The target is a tail fiber assembly protein from Enterobacterales: MELLAPTAEELTASAEANKSRLRLEADSEIDWRQDAVDLGIATEDEKAQLDEWKKYRVLVNRVDTSNPDWPDKPASQ

The starting binder is an antibody Fv: VH: QVHLQQSGAELLRPGTSVKMSCKASGYTFTSLYMGWTKQRPGHGLEWIGDIYPKRGGTNYNEKFKGKATLTADKSSSTAYMQFSSLTSEDSAIYYCARESEDDDIVGAFDYWGQGTSVTVSS VL: DIILTQDELSNPVTSGESVSISCRSSKSLASSFGIYSINWFLQRPGQSPQLLIYLALFRASGVSDRFSGSGSGTDFTLEISRVKAEDVGVYYCQQHSPSSITFGGGTKLEIK

Computed backbone of the complex, before any changes:
Amino acid sequence: MELLAPTAEELTASAEANKSRLRLEADSEIDWRQDAVDLGIATEDEKAQLDEWKKYRVLVNRVDTSNPDWPDKPASQ
Amino acid sequence: QVHLQQSGAELLRPGTSVKMSCKASGYTFTSLYMGWTKQRPGHGLEWIGDIYPKRGGTNYNEKFKGKATLTADKSSSTAYMQFSSLTSEDSAIYYCARESEDDDIVGAFDYWGQGTSVTVSS
Amino acid sequence: DIILTQDELSNPVTSGESVSISCRSSKSLASSFGIYSINWFLQRPGQSPQLLIYLALFRASGVSDRFSGSGSGTDFTLEISRVKAEDVGVYYCQQHSPSSITFGGGTKLEIK
């Protein structure tokens, strides 16, 4: 029995799930760095990475799930 | 409705200090950064610094370190900026502005106060 | 420090025409995604600044689609189509980096 190719609806649903996953990851990376900044104890690297993750989150939010073009994650250390 | 109400005009002598205020309403004061800018005629806008009222974290433009002191009173929803050792170069309009609540609006201040005019007579 | 330079407009603009306002940075602004922390503000006569564009490209809430932003690296542009009387004022670009915030010197828009 051959596996059928995914429908357009299945591909969109998969992209929506991926978008939600990437958004949650971005929120997690932002939250703890934002806490450090708000407390006045963030390192310069933490401030720079916070800026990168916020920009990444904006791009993820704007991905068209019917024709996705996923942004690259910020470089990890 | 978001509103930032700044204190009234000041006329001061050189060598003194001034403390101006920015009272916030219509949003949760402690949850957003409050920034301050200087505008002299013919010199455009200059960022002074900002403060996160909930935790007191501050960032200053290096030019204004030791000159400006930013504080916030959470109970009155009021941000303050104090300038020391005033000179004629400090004569300007000073604005407070709050950070946007929108997660997608990164690094931008969307609501501004009406400005406080400071004149230092020499 | 990062210095932002804005040119003067040569002439007052005719109502209904388009205008481009430039902002040049003294250093290439950092970006790992092709988006930049450049904001654009309009200060109308006697008023406080109003945010128009953030991250070089995106309109703030309630801002007319006649305004658009573009640019990268050191060169950024604000485009205003079908200029109206309400667009008169001074336009400032602002960079927001982890280390500093600076404003351009402003570009005055006048309508003849």

The site is mostly helical, with a stretch from Gln34 to Leu39, a heavily charged one from Lys47 to Arg62, and Arg23. Loops contribute Gly40 and Asp72 to Ala75. Target residues carry no prefix, while H: and L: mark the binder's heavy and light chains, each numbered sequentially. Every structure and binding outcome here is computed, not measured. Each trial is compared with the parent sequence, the best design so far.

What does L:Ser32His do in CDR-L1, where the serine hydrogen-bonds to Glu52? Predicted binding is about the same, and the parent sequence stays. Histidine makes that bond too, so its extra bulk apparently adds little.

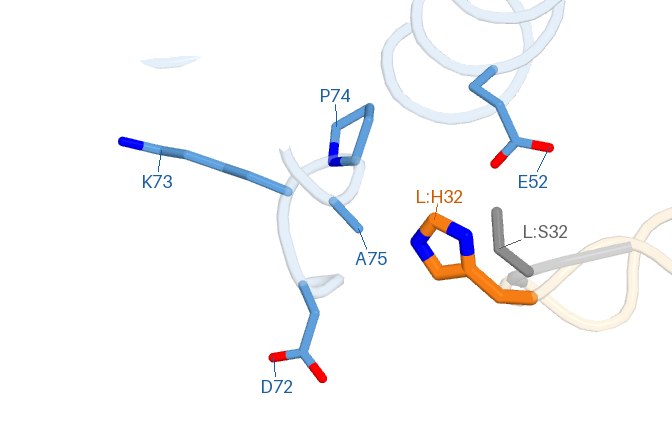
L:Ser32His beside Glu52 and Asp72 to Ala75, with the old side chain gray, the new one orange and target residues blue. In every panel, a dashed line is a polar contact in that particular model; the text goes by what most predictions agree on, which may be fewer bonds.

What about H:Asp103Asn with L:Ile35Arg? The CDR-H3 aspartate forms a salt bridge with Arg23 and touches Arg57, while the CDR-L1 isoleucine lies against Lys55 and Leu59. Predicted binding is far weaker, and the model cannot place the antibody reliably. Neutralizing the acid or bringing a positive charge near Lys55 could each be responsible.

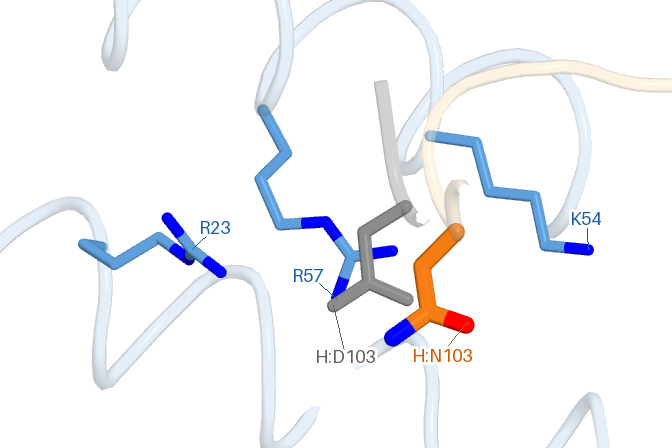
H:Asp103Asn, overlaid on the earlier pose, with Arg23, Lys54 and Arg57.

How do H:Tyr33Phe and L:Ser37Ala fare, replacing hydrogen-bond partners of Asp38 and Lys55, respectively? This variant is expected to be a much weaker binder, with no dependable docked structure. Both edits remove a hydroxyl, suggesting that at least one of those bonds matters.

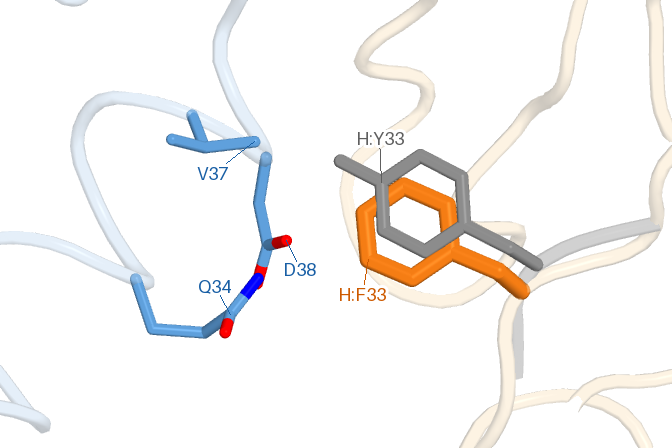
H:Tyr33Phe with Gln34, Val37 and Asp38.

What happens with L:Ile35Leu, at the isoleucine touching Lys55 and Leu59? Predicted binding is stronger, and the edit enters the parent sequence. Leucine has the same partners, so moving the branch outward probably improves the fit against Leu59 and the lysine's hydrocarbon stem.

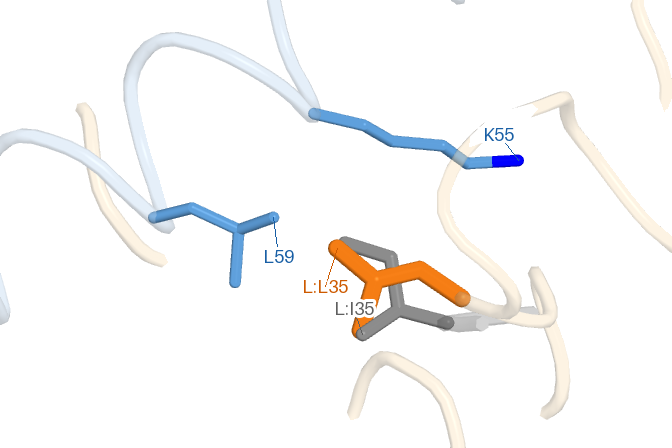
L:Ile35Leu with Lys55 and Leu59.

And L:Phe33Ile, where the CDR-L1 ring rests among Glu52, Lys55, Tyr56, Leu59 and Pro74? The result is expected to be a stronger binder and is carried forward. Isoleucine keeps all five neighbors and adds a backbone hydrogen bond to Glu52, while L:Pro98 gains contact with Asp51. A smaller hydrophobic group may let the loop settle more snugly.

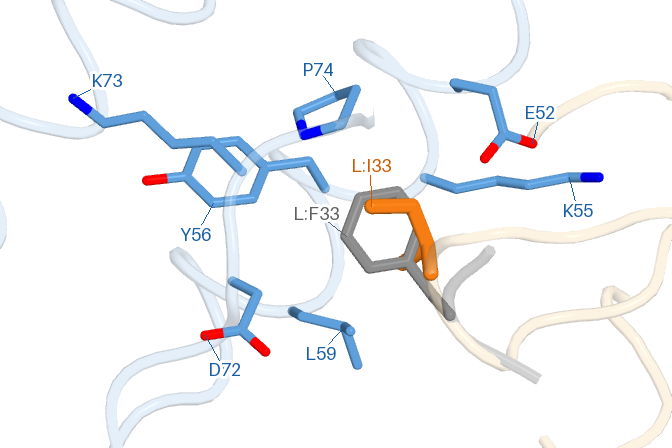
L:Phe33Ile with Glu52, Lys55, Tyr56, Leu59 and Pro74.

What comes of H:Gly57Met with L:Ser31Asp? The CDR-H2 glycine has no lasting target contact, and the CDR-L1 serine only grazes Glu52. Together they make predicted binding stronger, and both are kept. Methionine reaches Gly40, and aspartate forms a salt bridge with Lys55, despite the like charges of Asp51 and Glu52 nearby. Either gain might offset the contacts lost, which include the bridge from H:Asp103 to Arg23.

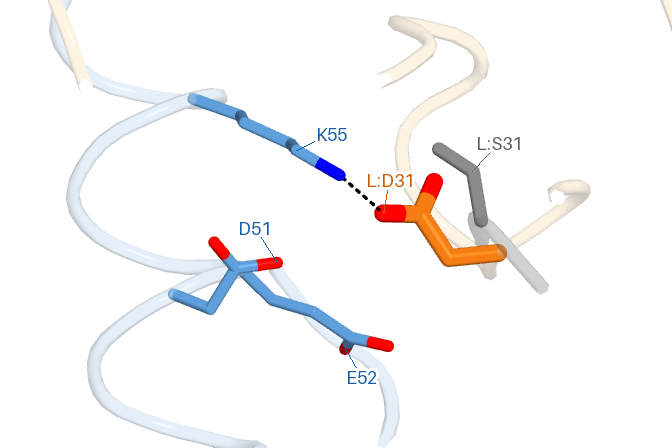
L:Ser31Asp with Asp51, Glu52 and Lys55.

What follows from L:Asp31Lys, reversing the charge that pairs with Lys55 beside those two acids? Predicted binding becomes far weaker. The lysine finds no steady partner, the antibody shifts, and L:Pro98 loses Asp51. This position seems to respond more to Lys55 than to the neighboring acids.

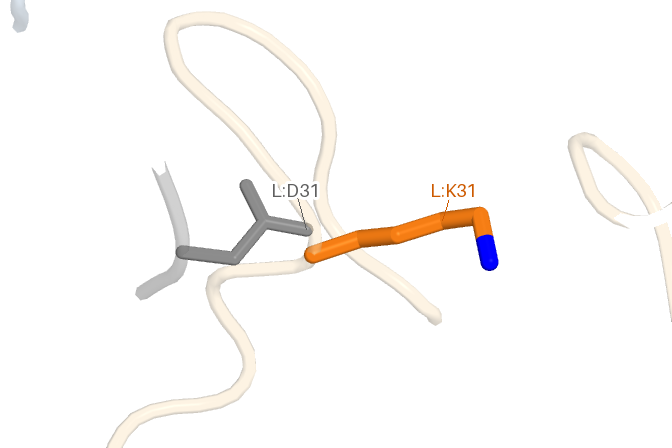
L:Asp31Lys, with the old binder overlaid on the new pose and no target residue close enough to draw.

What does H:Ile105Met do at a CDR-H3 position without persistent target contact? It gives what is expected to be a stronger binder, and joins the parent sequence. Methionine makes no steady contact either, so the contacts leave this gain unexplained.

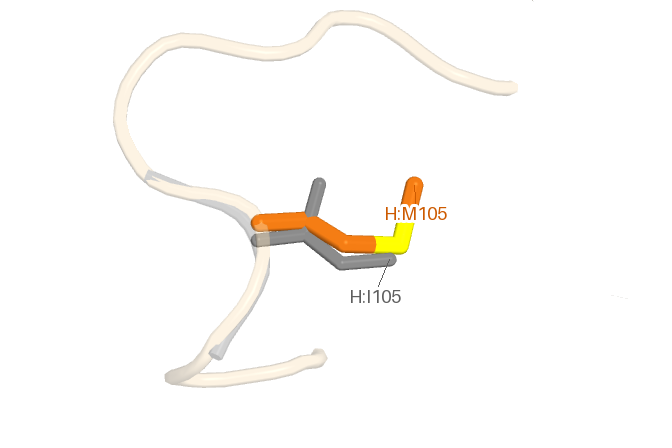
H:Ile105Met, with no target residue close enough to draw.

How about H:Tyr33Glu with L:Ser32Arg? The tyrosine hydrogen-bonds to Asp38, and the serine to Glu52 and the backbone of Ala75. Predicted binding is much weaker. Glutamate holds no contact and may be repelled by Asp38. Arginine trades the serine's bonds for one to the Lys73 backbone and leans on Pro74 and Ala75. Either edit could account for the decline.

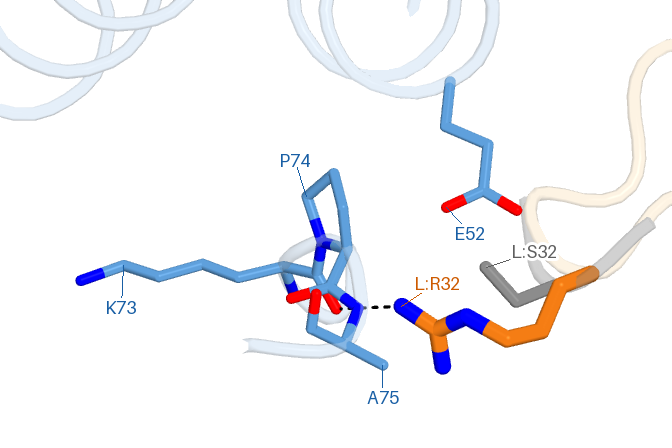
L:Ser32Arg with Glu52, Lys73, Pro74 and Ala75.

Where does H:Glu101Asp lead, shortening a CDR-H3 acid that has no regular target partner? Predicted binding is essentially unchanged, and the edit is not retained. Aspartate also stays clear of the target, which probably explains the indifference.

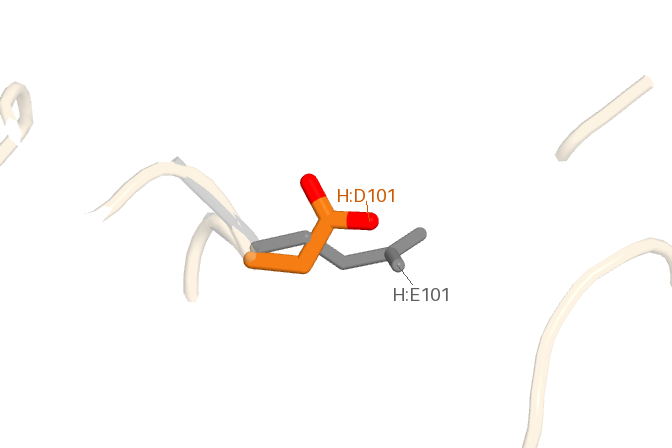
H:Glu101Asp, with no target residue close enough to draw.

What about H:Asp104Leu with L:Tyr36Phe? In the parent sequence, the aspartate only brushes Val58, Asn61 and Arg62, and the tyrosine only brushes Lys55. The pair is expected to make a far weaker binder, and no trustworthy binding arrangement emerges. Such light contacts explain little, though either lost polar group might help shape its loop.

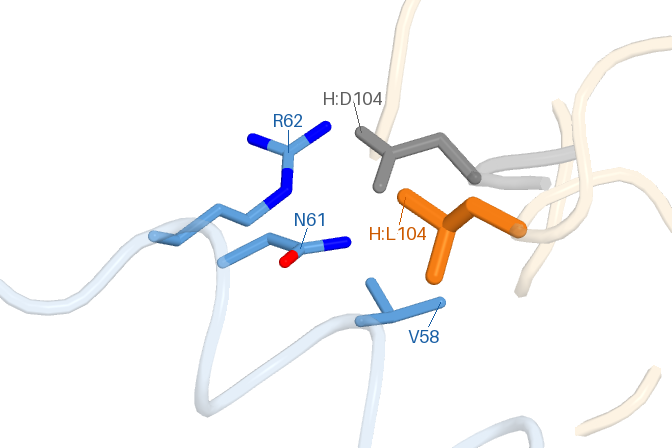
H:Asp104Leu, overlaid on the earlier pose, with Val58, Asn61 and Arg62.

What is the effect of H:Tyr33Gly, removing the CDR-H1 side chain bonded to Asp38? Predicted binding is weaker. Glycine makes no steady contact, and H:Tyr52 loses Asp38 as well. This single edit suggests that the tyrosine both supplies a bond and supports its neighbor, consistent with the earlier pairs that replaced it.

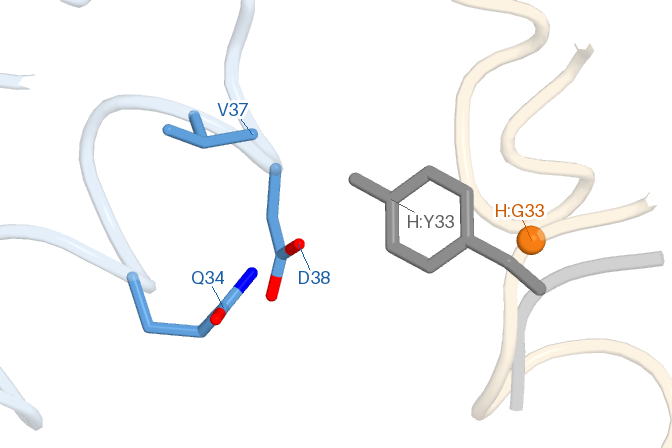
H:Tyr33Gly with Gln34, Val37 and Asp38.

How do H:Arg55Lys and L:Phe58Val fare, when the CDR-H2 arginine lies against Leu39 and the CDR-L2 ring against Arg62? Far weaker binding is predicted. Lysine still meets Leu39, but valine scarcely reaches Arg62. L:Tyr54 loses its hydrogen bond to Arg62, and L:Leu55 its contact with Lys55. These losses point toward the missing ring, although the trial cannot separate the edits.

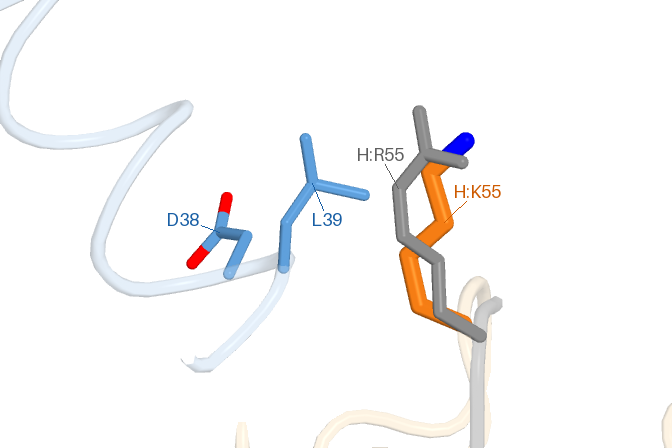
H:Arg55Lys with Asp38 and Leu39.

What happens with L:Tyr36Arg, at the CDR-L1 tyrosine that skims Lys55? The variant is expected to be a much weaker binder. Arginine establishes no contact, and L:Asp31 moves away from Glu52. Since the earlier pair with phenylalanine here also suffered, tyrosine may help organize this loop, but the contacts do not settle it.

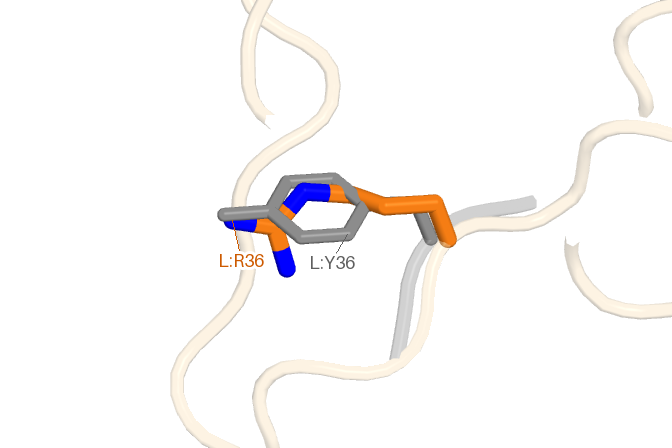
L:Tyr36Arg, with no target residue close enough to draw.

And L:Phe58Tyr, adding a hydroxyl to the ring against Arg62? Predicted binding is weaker, so the parent sequence stands. Tyrosine still touches Arg62 and gains no hydrogen bond, while L:Asp31 loses contact with Glu52. An unpartnered hydroxyl may carry a cost, though the contacts give no clear cause.

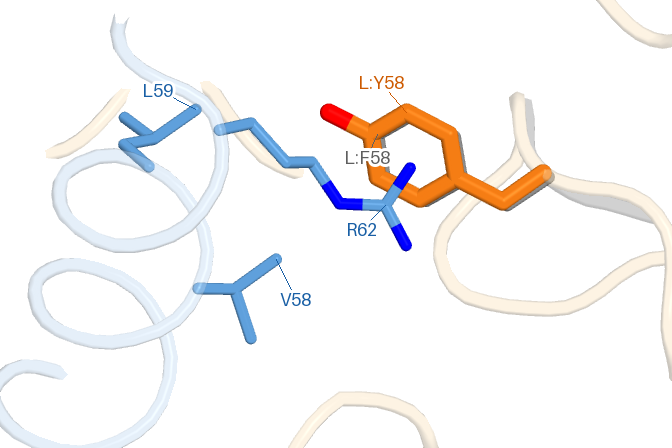
L:Phe58Tyr with Val58, Leu59 and Arg62.

The best design carries L:Ser31Asp, L:Phe33Ile, L:Ile35Leu, H:Gly57Met and H:Ile105Met. It has a confidently modelled interface and is expected to be a far stronger binder than the starting antibody: VH: QVHLQQSGAELLRPGTSVKMSCKASGYTFTSLYMGWTKQRPGHGLEWIGDIYPKRGMTNYNEKFKGKATLTADKSSSTAYMQFSSLTSEDSAIYYCARESEDDDMVGAFDYWGQGTSVTVSS VL: DIILTQDELSNPVTSGESVSISCRSSKSLADSIGLYSINWFLQRPGQSPQLLIYLALFRASGVSDRFSGSGSGTDFTLEISRVKAEDVGVYYCQQHSPSSITFGGGTKLEIK

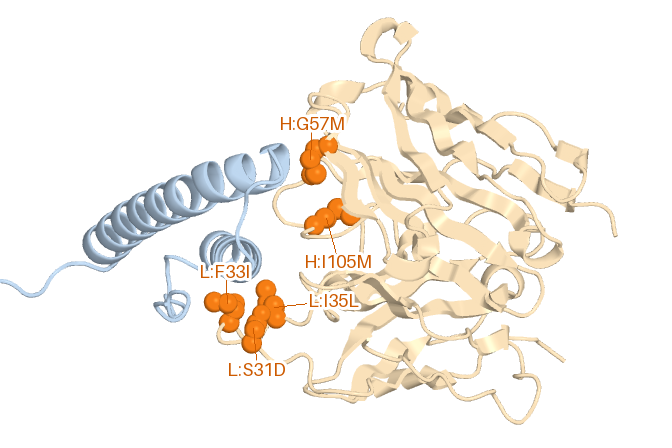
The final complex, with the target pale blue, the binder pale orange and side chains that differ from the start as orange spheres.

What, then, does this target want? The predictions favor branched hydrophobic side chains over Lys55 and Leu59, namely L:Ile33 and L:Leu35, with L:Asp31 and L:Ser37 meeting the lysine's charged tip. Glu52 accepts a hydrogen bond from serine or histidine at L:32, and Arg62 is held by L:Phe58 and L:Tyr54.

On the heavy chain, the predictions favor H:Tyr33 bonded to Asp38, supported by H:Tyr52. The best model also has H:Met57 against Asp38 and Gly40, and H:Asp103 bridging Arg23 and Arg57, though neither was tested alone. H:Met105 is preferred to isoleucine without a steady contact. The predictions argue against positive charge at L:31 or L:36, a hydroxyl on L:Phe58, and removing the side chain of H:Tyr33.